Researcher: The target is a transposase IS110-like N-terminal domain-containing protein.

Target sequence: MRVQKQSVGIDISKDSFTACFCLLHKNGSLQFSEVKKFKNEKPGFNQLLRWARKVKLTELPISFLMEATGVYYENLAHHLFDVKQQVHVVLPNTSKHYFSSLNIKTKTDELDAKVLSQFGVERTHKKWIKPEAIYLQLRNLCRYYVQLQEQKTSLT

Starting minibinder sequence: NRAAKVLDENLKEIMKFNLSPKQKRLARMVVSSIKKFMKKGKEDKAKEFAKEFIENPSFSVAEKYYNQ

This is the structural model for those sequences.
Amino acid sequence: MRVQKQSVGIDISKDSFTACFCLLHKNGSLQFSEVKKFKNEKPGFNQLLRWARKVKLTELPISFLMEATGVYYENLAHHLFDVKQQVHVVLPNTSKHYFSSLNIKTKTDELDAKVLSQFGVERTHKKWIKPEAIYLQLRNLCRYYVQLQEQKTSLT
Amino acid sequence: NRAAKVLDENLKEIMKFNLSPKQKRLARMVVSSIKKFMKKGKEDKAKEFAKEFIENPSFSVAEKYYNQ
Repeated sequence: MRVQKQSVGIDISKDSFTACFCLLHKNGSLQFSEVKKFKNEKPGFNQLLRWARKVKLTELPISFLMEATGVYYENLAHHLFDVKQQVHVVLPNTSKHYFSSLNIKTKTDELDAKVLSQFGVERTHKKWIKPEAIYLQLRNLCRYYVQLQEQKTSLT
Repeated sequence: NRAAKVLDENLKEIMKFNLSPKQKRLARMVVSSIKKFMKKGKEDKAKEFAKEFIENPSFSVAEKYYNQ
């Protein structure tokens, strides 16, 4: 099995979320899992992760992709980020254009999750970062700068 | 020069994340402050800023040095 990309598309509501796994094969074909529903709370987040680990076919990163609709995505995005998963949060207008390109006019939780999973493997998306983590990234940059300057000084 | 390239490369990697406008401004402020001090020959000031940000990574520390 030669998988090029793996993505989980997630359609989030207040109390639950719906997920679909998409695998892009190197020959260009798409493989979809059955759609699954989880509670939008920590036990459901852990169940999502266990399910995704069972469905994956490669050690390549799984791209977890969701829309920035309201605030209901935040707890899941934070949880996935905290456990070192690759998270992508897209604007609804961005996903809407992708949905339109497929001539999809019916919106259901199951269809939305499936299309988002396809979106996750067929397009490149910027990684989402937990808001406070930017300070840690910049701290590491500052550490690199200081190390470089101290290496210069130590040659004296 | 080597340091300026490292700063630019790291900023590029950070900008690959989906950042808010405030987060983008913070990242640019940190890099531009260090580069500004280096360009003025004030490498001790650049190192002073970097060390303070390492100890207290905050918008206020970045802003303090950006306005100097």

Modeller: All structures and binding effects here are predicted by computation, not measured in a laboratory.

Researcher: The first candidate makes the binder replacements I34M and F59Y. I34 rests against target Y145, while F59 only grazes target Y135. What happens?

Modeller: Computed binding is about the same, so the starting design remains the reference, the best so far. Both new residues keep the old contacts, probably because their chemistry is similar.

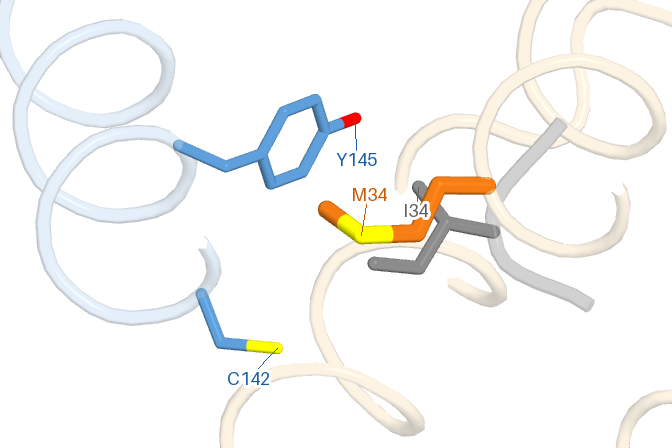
I34M beside target C142 and Y145, with the old side chain gray, the new one orange and target residues blue. Throughout, dashed lines are the polar contacts of just the one model drawn; the description keeps to bonds found in a majority of the models.

Researcher: What about I14V with F53V? Binder I14 touches target Q137 and L138, and F53 lies against target L138, R139 and C142.

Modeller: This candidate is predicted to bind far worse, and it cannot be placed reliably on the target. Shrinking two side chains around target L138 may hollow out the hydrophobic interface, though their effects cannot be separated.

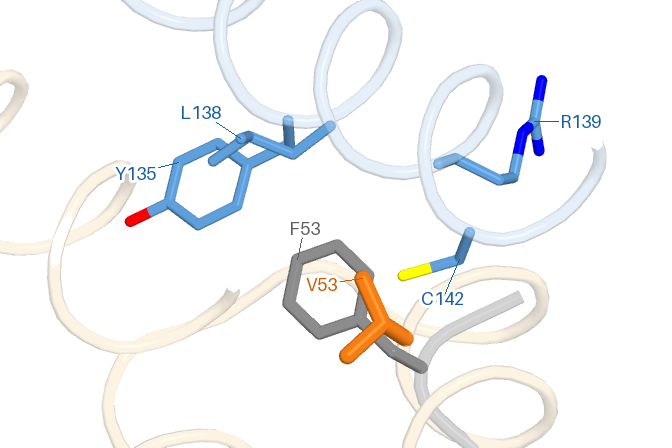
F53V laid onto the reference's pose, with target Y135, L138, R139 and C142.

Researcher: Binder Q23 hydrogen-bonds to the backbone of target P131 and touches I134; binder L26 meets target Y135 and L138. How do Q23N and L26A fare?

Modeller: The predicted effect is neutral, and neither is kept. N23 preserves both contacts, while A26 reaches only target Y135. Leucine's full length seems dispensable there.

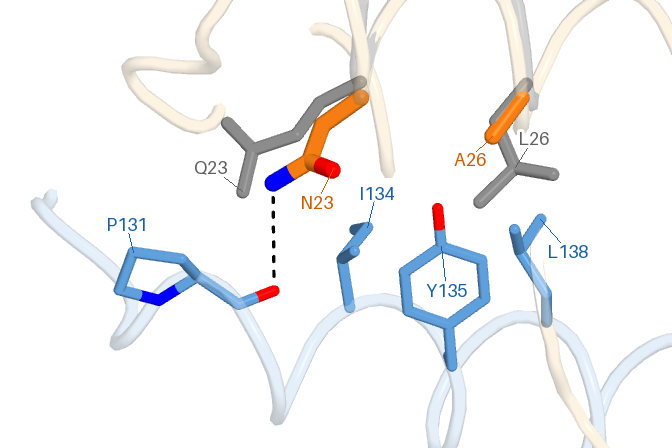
Q23N and L26A with target P131, I134, Y135 and L138.

Researcher: And A46I with I54M? In the binder's third helix, A46 contacts target Y145, and I54 contacts target R139, C142 and R143.

Modeller: Computed binding goes down. I46 still meets target Y145, but M54 loses target C142, and binder K51 loses target V146 and E150. Bulkier or longer side chains may keep this helix from seating closely.

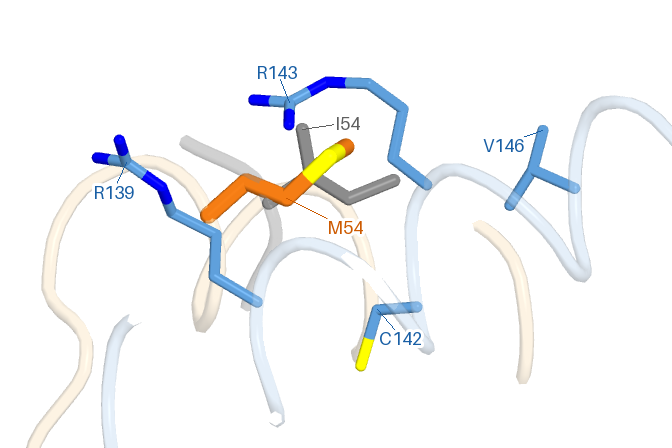
I54M with target R139, C142, R143 and V146.

Researcher: Binder L11 lightly brushes target L141, and L19, in a binder loop, leans on target I134. What do L11R and L19E do?

Modeller: Computed binding holds steady, and the reference stands. R11 stays peripheral, and E19 only skims target V89, V90 and L91. Binder I14 and N18 now touch target I134, which may compensate.

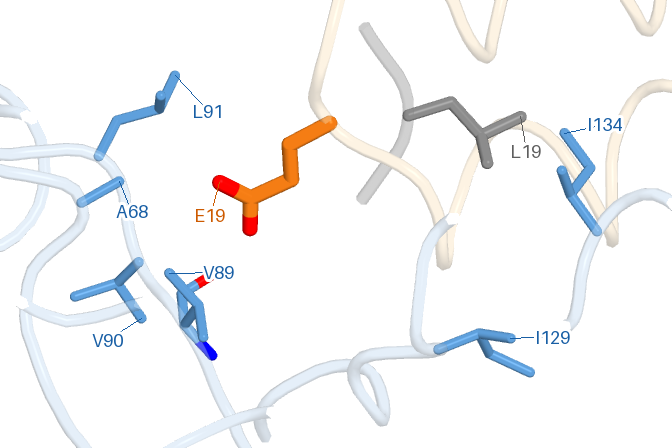
L19E with target A68, V89, V90, L91, I129 and I134.

Researcher: How about N10D and F59L? Binder N10 sits against target L141, and F59 is at the fringe of target Y135.

Modeller: The candidate is predicted to bind about as well, and is not adopted. Both contacts persist. Binder E43 loses its hydrogen bond to target Q149, suggesting that bond contributes little.

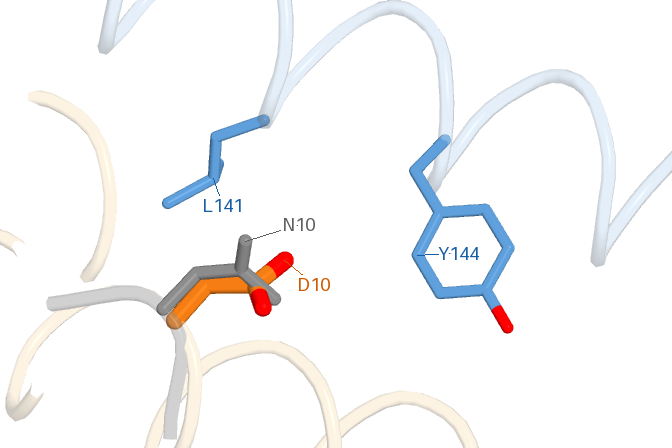
N10D beside target L141 and Y144.

Researcher: What of F59E with Y66L? Binder F59 hardly reaches target Y135, and binder Y66 has no lasting target contact.

Modeller: The predicted effect is again neutral, leaving the reference in place. The contacts are unchanged, probably because these fourth-helix positions lie mostly outside the interface.

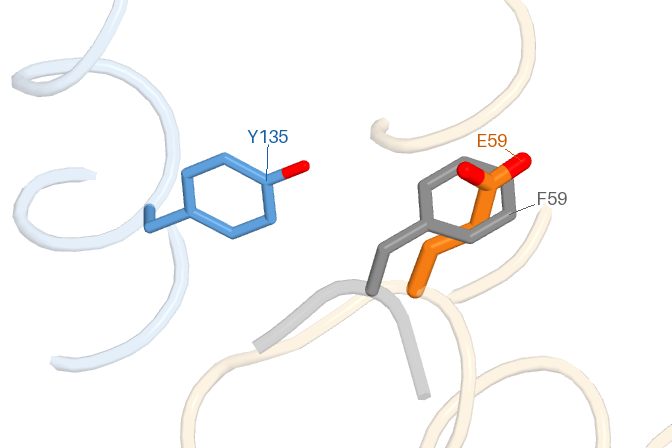
F59E near target Y135.

Researcher: Binder L7 lies against target L141 and Y145, and L26 against target Y135 and L138. What follows from L7I and L26D?

Modeller: Computed binding stays about level, so neither carries forward. I7 keeps both partners. D26 gives up target L138 but hydrogen-bonds to target Y135, perhaps an even trade.

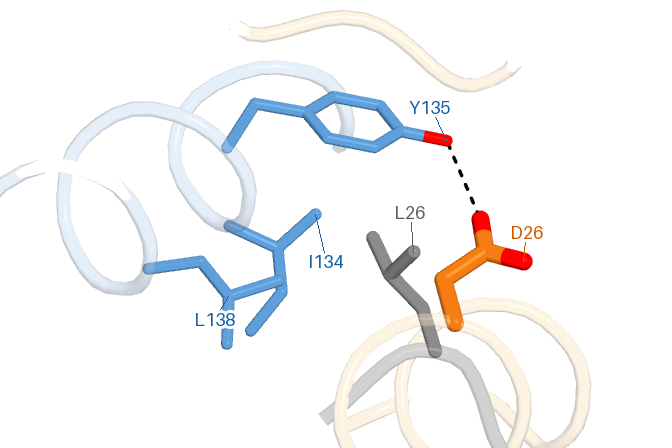
L26D with target I134, Y135 and L138.

Researcher: And N18Q with L26V? Binder N18 hydrogen-bonds to the backbone of target V89 and pairs backbone to backbone with target K127. L26 touches target Y135 and L138.

Modeller: Computed binding goes up sharply, and this candidate becomes the reference. Q18 keeps both hydrogen bonds and adds contacts with target K126 and W128, plausibly through the reach of its extra methylene. V26 retains its partners and adds target I134. Nearby, binder L19 gains target I129, and binder Q23 bonds to the backbone of target K130. The loop seems to fit more closely, but the credit belongs to the pair.

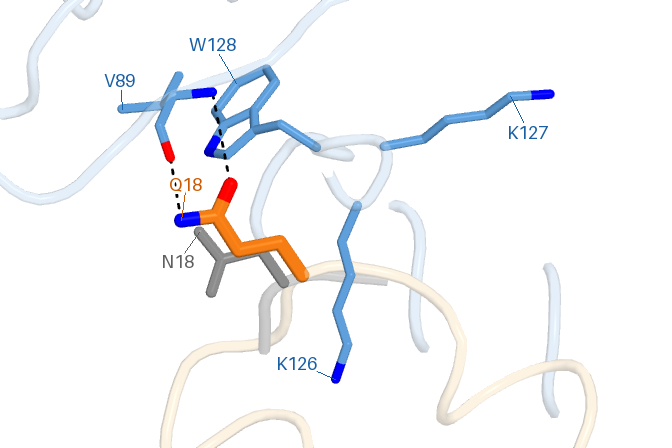
N18Q with target V89, K126, K127 and W128.

Researcher: In this reference, V26 touches target I134, Y135 and L138, while E43 hydrogen-bonds to target Q149 and forms a salt bridge with K152. What do V26F and E43S do?

Modeller: The predicted effect is strongly negative. F26 loses target I134, S43 loses both polar links, and binder Q23 loses both its hydrogen bonds to the target backbone. Since smaller residues are tolerated at 26, the ring may crowd this spot, although E43S could contribute.

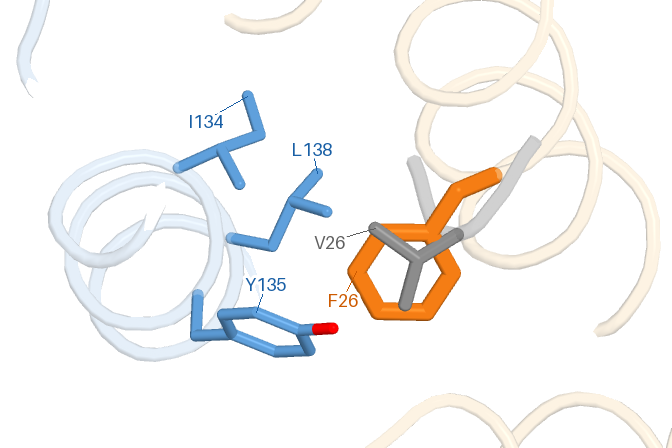
V26F with target I134, Y135 and L138.

Researcher: What about L11F and A50D? Binder L11 only grazes target L141, and A50 nestles against target C142 and Y145.

Modeller: This candidate is predicted to bind much worse. F11 makes no stable contact. D50 trades target Y145 for V146 and a hydrogen bond to the R143 backbone, while binder L19 loses both its partners. A charge in this snug, largely nonpolar site probably shifts the binder.

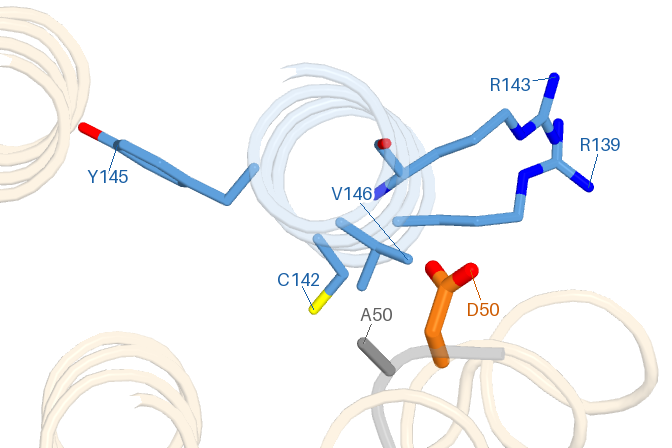
A50D with target R139, C142, R143, Y145 and V146.

Researcher: Binder L19 contacts target I129 and I134, and I54 contacts target R139, C142 and R143. How do L19H and I54E turn out?

Modeller: Computed binding goes down steeply. H19 keeps its partners, and E54 forms a salt bridge with target R143 but loses C142. Position 19 tolerates glutamate in an earlier candidate, so I54E is the likelier cause: a charge pair may not repay the lost hydrophobic fit.

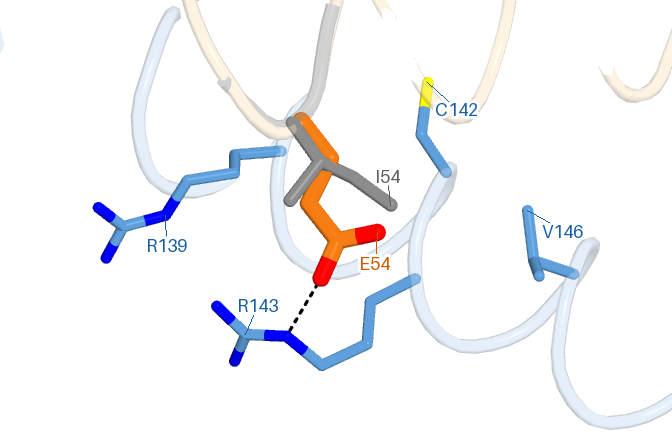
I54E with target R139, C142, R143 and V146.

Researcher: And I14L with F17E? Binder I14 now touches target Q137, and F17 rests on target K127 and I129.

Modeller: The predicted effect is negative. L14 adds target I134, but E17 only brushes target K126, K127 and I129. Despite the nearby lysines, glutamate seems a poor substitute for the ring's broad surface, though I14L may share responsibility.

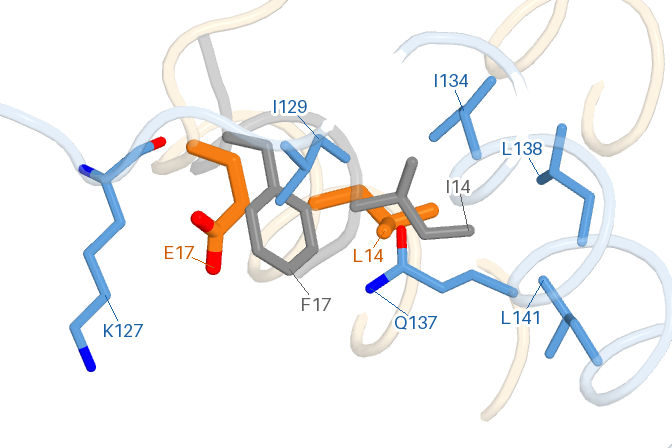
I14L and F17E with target K127, I129, I134, Q137, L138 and L141.

Researcher: Binder V6 meets target Y144 and L148, and A46 meets target Y145. What happens with V6K and A46V?

Modeller: The candidate is predicted to bind far worse. K6 loses target L148, V46 keeps target Y145, and binder I14, Q18 and L19 also shed contacts. Lysine may suit that nonpolar patch poorly, and added bulk at 46 may again disturb the fit.

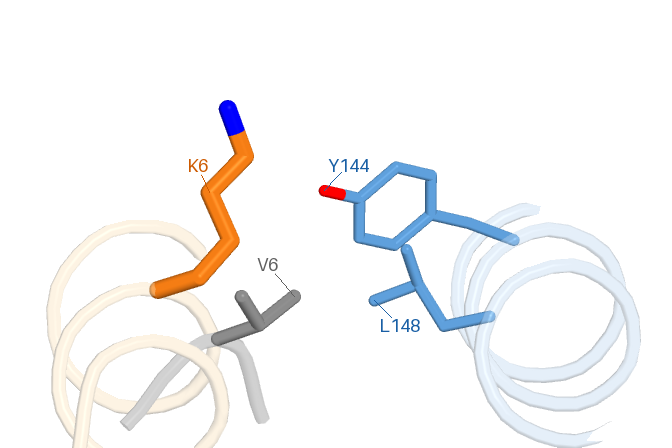
V6K beside target Y144 and L148.

Researcher: How about R2E and Q18D? Binder R2 scarcely reaches target L148. Q18 bonds to the backbones of target V89 and K127 and touches K126 and W128.

Modeller: Computed binding goes down. E2 has no persistent contact, and D18 loses target V89 and W128. Unlike asparagine and glutamine, aspartate has no side-chain amide to donate a hydrogen bond to a backbone carbonyl, which may explain the drop.

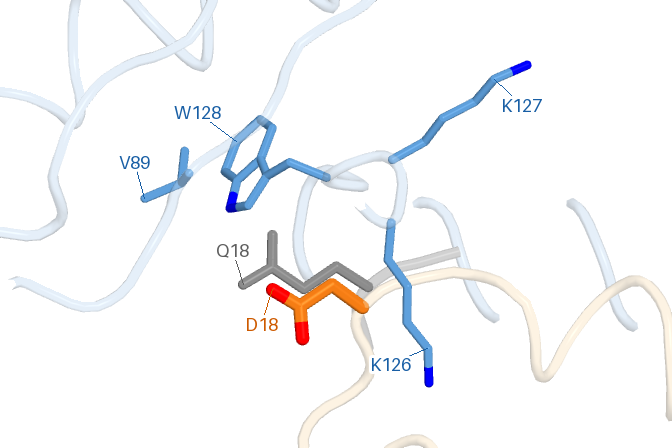
Q18D with target V89, K126, K127 and W128.

Researcher: Binder A3 touches target Y145, and I54 touches target R139, C142 and R143. What do A3D and I54V do?

Modeller: The predicted effect is positive, and both replacements enter the reference. D3 hydrogen-bonds to target Q149 and forms a salt bridge with target K152, which binder E43 relinquishes. V54 keeps all three partners, including target C142, which methionine and glutamate lose. The new polar links may drive the gain, but neither replacement is tested alone.

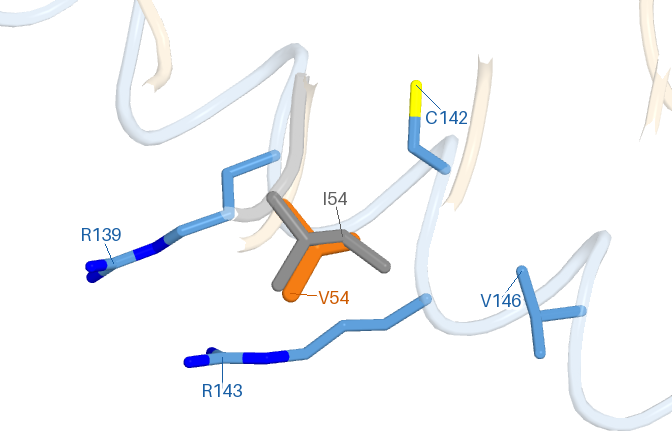
I54V with target R139, C142, R143 and V146.

Researcher: Which design is best overall?

Modeller: The one carrying A3D, N18Q, L26V and I54V. It is predicted to bind far better than the start, with a confidently modelled interface.

Its sequence: NRDAKVLDENLKEIMKFQLSPKQKRVARMVVSSIKKFMKKGKEDKAKEFAKEFVENPSFSVAEKYYNQ

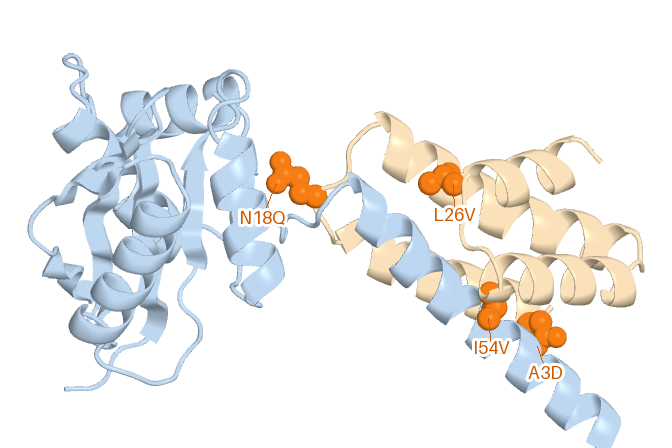
The whole final complex, target pale blue and binder pale orange, with side chains that differ from the start as orange spheres.

Researcher: What does this target want from a binder?

Modeller: The predictions favor hydrophobic cover along the target helix bearing I134, L138, L141, C142 and Y145. Because replacements come in pairs, individual preferences are inferences. On the binder, they point to a nonpolar residue at 6, isoleucine at 14, an aromatic ring at 53, small alanines at 46 and 50, and compact, branched side chains at 26 and 54.

Against the target's K126 to I129 loop and neighboring V89, they favor phenylalanine at binder position 17 and glutamine at 18. An amide at binder position 23 can bond to the target backbone, and an acid at 3 suits target Q149 and K152. Binder position 59 tolerates varied chemistry.

The predictions argue against shrinking binder positions 14 and 53 together, adding bulk at 26 or 46, and placing charges at 6, 17, 18, 50 or 54, even where an oppositely charged target residue lies close by.